Mutational analysis of an antibody Fv designed against a GIY-YIG domain-containing protein

The target was a GIY-YIG domain-containing protein from Bacteroidota, or possibly one domain of it: MTYHVYVLHSEKFDKIYVGMTSDLERRVFAHNNLPKGWTKSFRPWKLIFSETFEEKAEALRREKALKSHQGRDFIRNHILHR

The starting design was an antibody Fv: VH: QVQLQESGPGLVKPSETLSLTCTVSGFPIDWNSLHWVRQAPGKGLEWLGVIYYYGKTRYNTPFTSRLTISVDTSKNQFSLKLSSVTAADTAVYYCARAFHPAFDHWGQGTLVTVSS VL: EIVLTQSPDFQSVTPKEKVTITCRASQSVRSLLHWYQQKPDQSPKLLIKHVSESVSGIPSRFSGSGSGTDFTLTINSLEAEDAATYYCQQSHSLPLTFGQGTKLEIK

The modelled site comprised a target strand running from Leu47 to Phe53, acidic residues just beyond it, and a helical surface bearing Arg61, Arg62, Ala65, Leu66 and Phe74. All structures and binding effects described here were computed, not measured. Antibody residues are labelled VH or VL and numbered sequentially along each chain; unlabelled residues belong to the target. Each variant was made from, and compared with, the running best, initially the starting design.

VL S93K replaced a CDR-L3 serine that grazed Thr2 and Thr52. It was predicted to be neutral and was not kept. The lysine only brushed Thr2, suggesting that its charge found no useful partner.

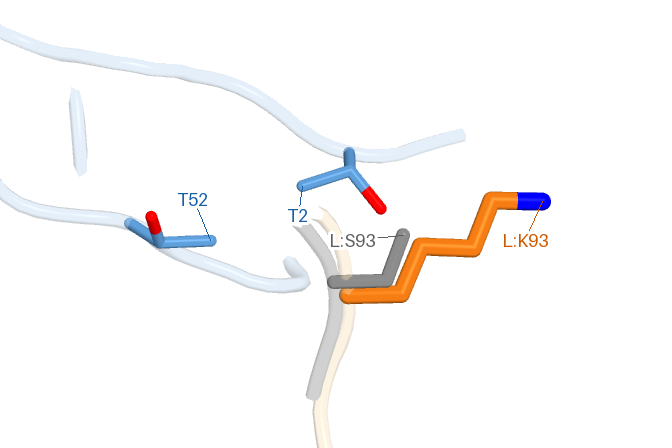
VL S93K, with the old side chain in gray, the new one in orange, and target Thr2 and Thr52 in blue. Here and below, any dashes link polar atoms that lie close in one sampled model; a bond that most other predictions lack is treated as absent in the text.

VH W31T removed a CDR-H1 tryptophan that lay against Ala65, Leu66, Gln70, Gly71 and Phe74 and made a backbone hydrogen bond to Arg62. The variant was predicted to bind more weakly. It could not be placed reliably, but threonine was probably too small to cover this largely nonpolar patch.

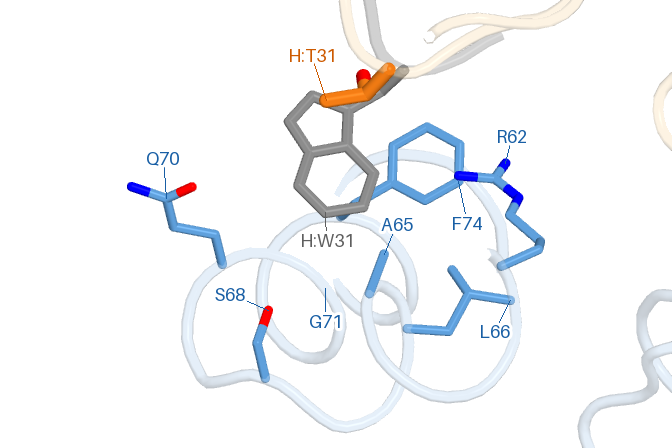
VH W31T with target Arg62, Ala65, Leu66 and Phe74.

In the same loop, VH F27H altered a phenylalanine in marginal contact with His78. The calculation strongly disfavored it and gave no dependable binding geometry. So slight a contact does not explain the penalty; the phenylalanine may instead have supported the loop's shape.

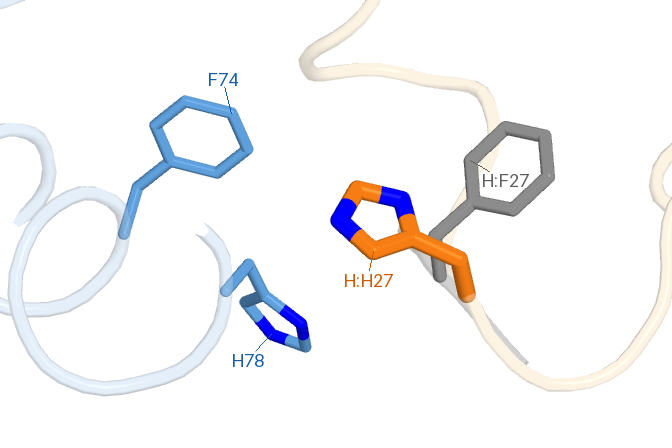
VH F27H with target Phe74 and His78.

VH Y54D exchanged a CDR-H2 tyrosine that rested on Glu58 and Arg61. This variant was predicted to bind much more tightly and became the running best. The aspartate scarcely reached Arg61, while VH Tyr53 gained a hydrogen bond to the Arg62 backbone. A negative charge may have suited the space near Arg61 and VH Lys56, although the direct contacts hardly account for so large a gain.

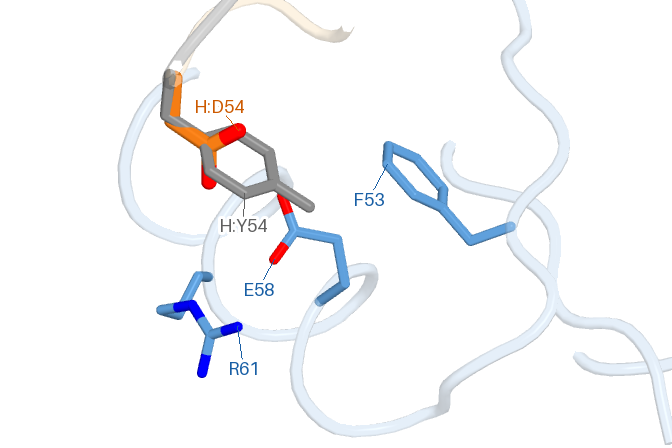
VH Y54D with target Phe53, Glu58 and Arg61.

VH R58L removed a CDR-H2 arginine that formed salt bridges with Glu54 and Glu55. Predicted binding was essentially unchanged, and the arginine was retained. Leucine packed against Glu54, and VL Leu94 gained contact with Thr52 and Phe53, which perhaps offset the lost charge pairs.

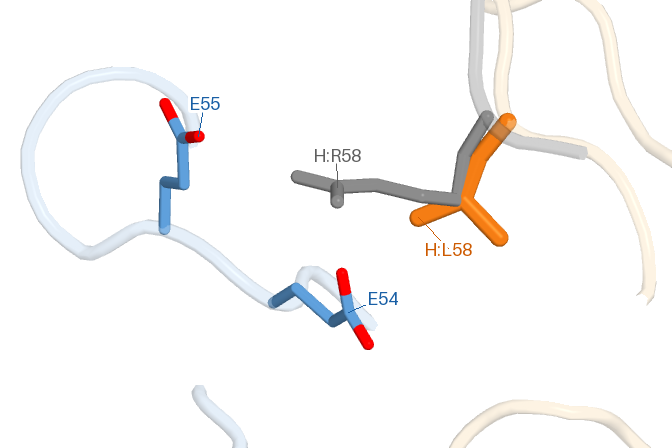
VH R58L with target Glu54 and Glu55.

In CDR-H3, VH P101N replaced a proline that skimmed Ser50, Glu51 and Thr52. The mutation was predicted to be beneficial and was carried forward. Asparagine made a backbone-to-backbone hydrogen bond with Ser50, further bonds to Ser50 and Thr52, and packing contact with Glu51; neighbouring VH His100 also gained bonds to Ser50. Proline lacks an amide hydrogen, so replacing it probably helped the loop pair with the target strand.

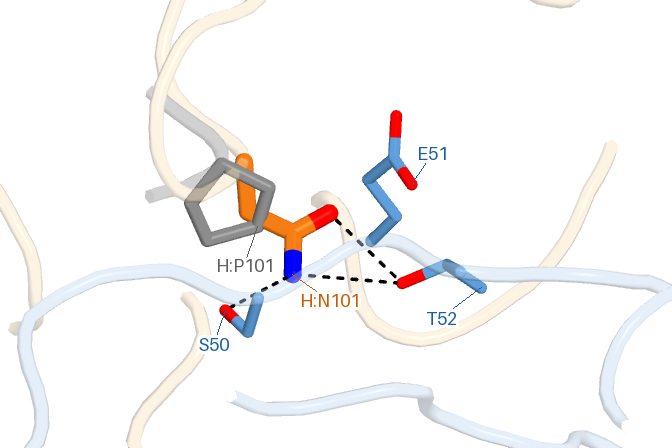
VH P101N with target Ser50, Glu51 and Thr52.

VH H100E/VL L32N changed both that histidine, which also lay along Leu47, Ile48 and Phe49, and a CDR-L1 leucine loosely touching His4 and Leu24. The pair was predicted to be strongly deleterious, and no reliable arrangement emerged. A carboxylate may have been poorly suited to this nonpolar stretch, but neither mutation was examined alone.

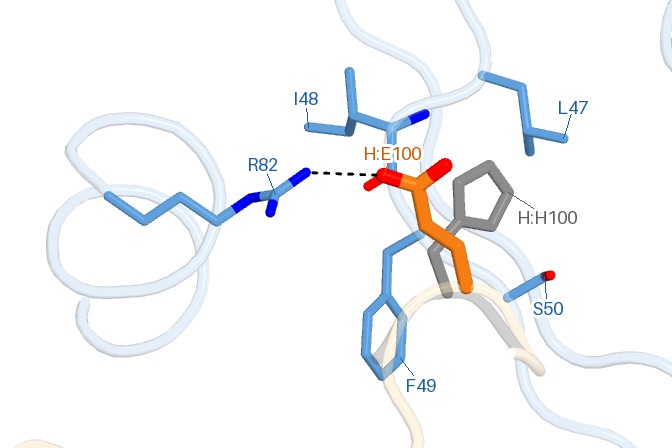
VH H100E with target Leu47, Ile48, Phe49 and Ser50.

VH F99D substituted a CDR-H3 phenylalanine seated against Phe49 and Ile79. The variant was predicted to bind far more weakly. Aspartate formed a salt bridge with Arg82, but the hydrophobic contacts disappeared, as did the bonds from VH His100 to Ser50. The new charge pair apparently could not make up for these losses.

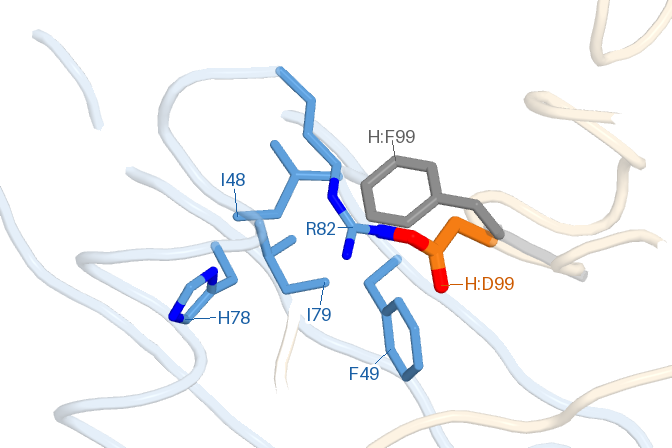
VH F99D with target Phe49, Ile79 and Arg82.

VH R58N/VL S31I replaced the arginine, then paired with Glu54, Glu55 and Glu58, and a CDR-L1 serine at the fringe of Glu25. The calculation disfavored the combination. Asparagine hydrogen-bonded to Glu54, and isoleucine packed against Glu25. Because leucine had been tolerated at VH position 58, lost salt bridges alone seem an insufficient explanation, and either mutation could have been responsible.

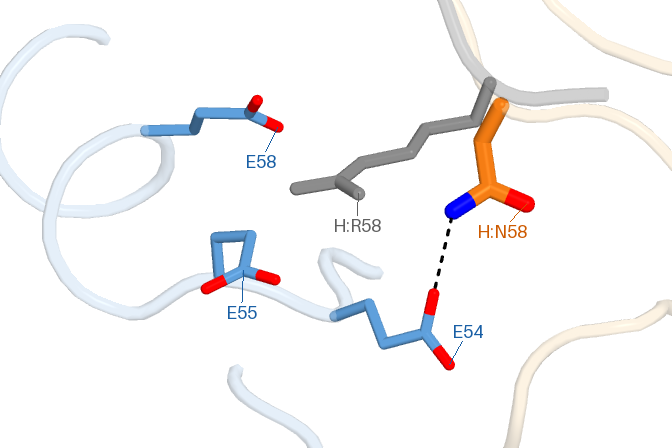
VH R58N with target Glu54, Glu55 and Glu58.

VL R30G/L96F altered a CDR-L1 arginine, which paired with Asp23 but lay near the like-charged Arg26, and a CDR-L3 leucine without persistent target contact. The variant was favored by the calculation and became the running best. Glycine only grazed Glu25, whereas phenylalanine reached Thr52, and VL His92 gained a backbone hydrogen bond to His4. Added packing, relief of repulsion, or both may have contributed.

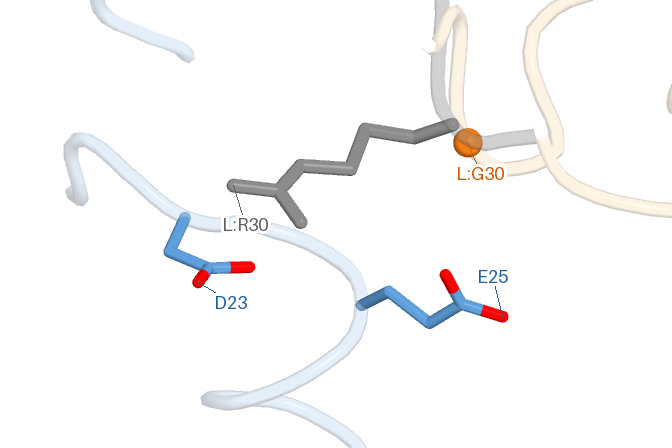
VL R30G with target Asp23 and Glu25.

VH D54I/F99K changed the aspartate near Arg61 together with the phenylalanine on Phe49 and Ile79. Much weaker binding was predicted. Isoleucine made little contact with Arg61, while lysine touched Ile79 and hydrogen-bonded to its backbone and to His81, but did not pack against Phe49. The result was consistent with a need for the aromatic ring, although losing the aspartate may also have mattered.

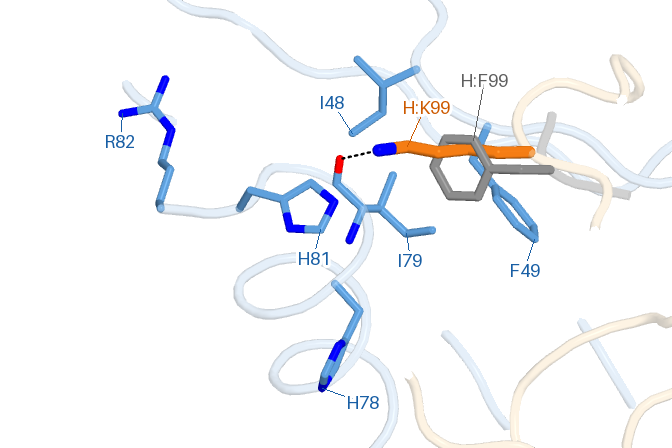
VH F99K with target Phe49, Ile79 and His81.

VH W31F replaced the tryptophan covering the helical patch from Ala65 to Phe74. It was predicted to be neutral, leaving the running best unchanged. Phenylalanine preserved the tryptophan's contacts and also packed against Arg62. Set beside the threonine result, this suggested that the patch needed a broad nonpolar side chain, which either aromatic residue could supply.

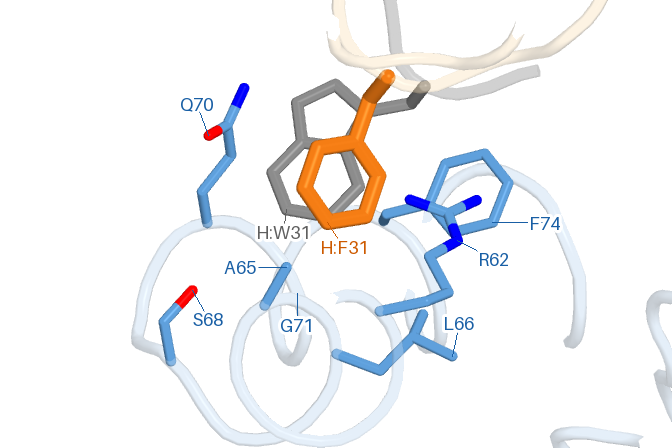
VH W31F with target Arg62, Ala65, Leu66 and Phe74.

VH P28S/F99D removed a CDR-H1 proline resting on Phe74 and His78, along with the phenylalanine contacting Phe49 and Ile79. The combination was predicted to be deleterious. Serine made no lasting contact, and aspartate again paired with Arg82. Lost nonpolar packing was the likely cause. The penalty was milder than for VH F99D alone, but the running best had since changed, so the serine's effect remained unresolved.

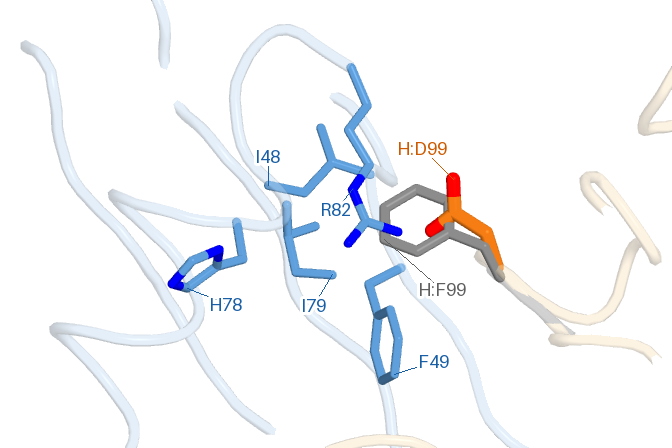
VH F99D with target Phe49, His78, Ile79 and Arg82.

VH R97Q/N101Q altered two CDR-H3 residues, an arginine with no stable target contact and the asparagine bonded to Ser50 and Thr52. The variant was predicted to bind more weakly. VH Gln97 remained unengaged; VH Gln101 hydrogen-bonded to His4, Ser50 and Thr52 but lacked the backbone pairing with Ser50. VH Phe99 and VH His100 also lost strand contacts. The longer side chain may have displaced the loop, though a structural role for the arginine could not be excluded.

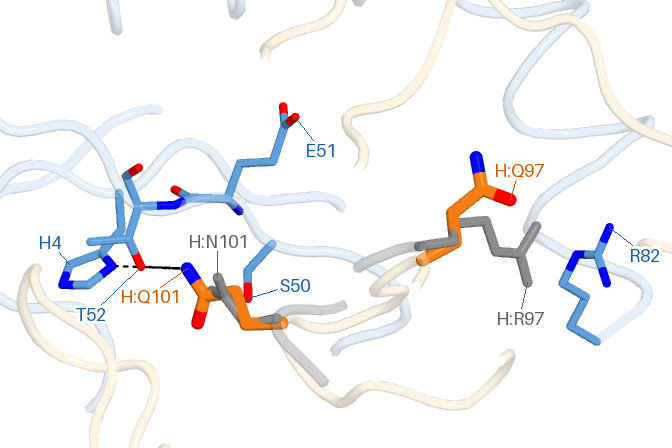
VH R97Q/N101Q with target His4, Ser50, Thr52 and Arg82.

VH Y53W enlarged a CDR-H2 tyrosine that lay against Arg62 and Ala65 and hydrogen-bonded to the backbones of Arg61 and Arg62. The calculation neither favored nor disfavored it, and it was not adopted. Tryptophan packed against all three residues without those bonds, and VH Asp54 gained a salt bridge to Arg61, plausibly an even trade.

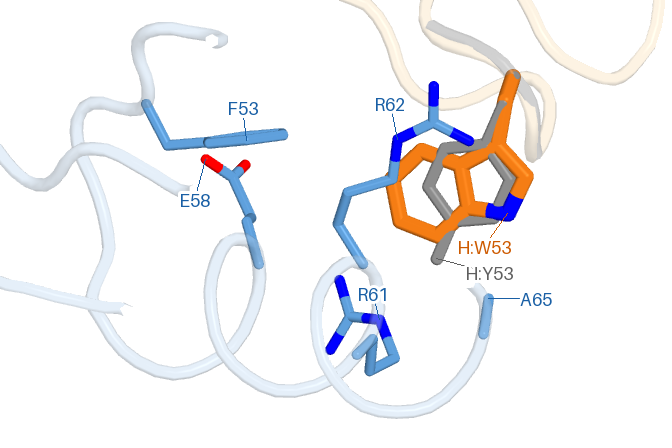
VH Y53W with target Arg61, Arg62 and Ala65.

The best design overall carried VH Y54D/P101N and VL R30G/L96F. Its interface was modelled with confidence, and it was predicted to bind much more tightly than the starting design. Its sequence was: VH: QVQLQESGPGLVKPSETLSLTCTVSGFPIDWNSLHWVRQAPGKGLEWLGVIYYDGKTRYNTPFTSRLTISVDTSKNQFSLKLSSVTAADTAVYYCARAFHNAFDHWGQGTLVTVSS VL: EIVLTQSPDFQSVTPKEKVTITCRASQSVGSLLHWYQQKPDQSPKLLIKHVSESVSGIPSRFSGSGSGTDFTLTINSLEAEDAATYYCQQSHSLPFTFGQGTKLEIK

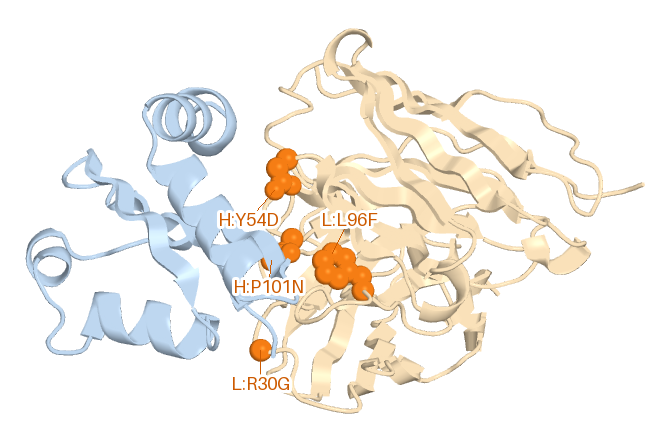
The final complex, with the target in pale blue, the Fv in pale orange and the side chains that differ from the start as orange spheres.

Taken together, the predictions favored a binder that combined strand pairing with nonpolar packing. Along the target strand, they favored phenylalanine at VH 99 against Phe49 and nearby Ile79, and asparagine at VH 101 bonded to Ser50 and Thr52, with VH His100 retained between them. On the helical surface, they favored a large aromatic at VH 31, accepted tyrosine or tryptophan at VH 53, and preferred aspartate to tyrosine at VH 54 near Arg61. VL Gly30 and VL Phe96 were favored as a pair. The changes to avoid were threonine at VH 31, histidine in place of VH Phe27, and charged residues at VH 99 and possibly VH 100. Salt bridges were a poor guide to predicted binding: those of VH Arg58 could be exchanged for leucine packing, and one gained with Arg82 did not compensate for a lost aromatic contact.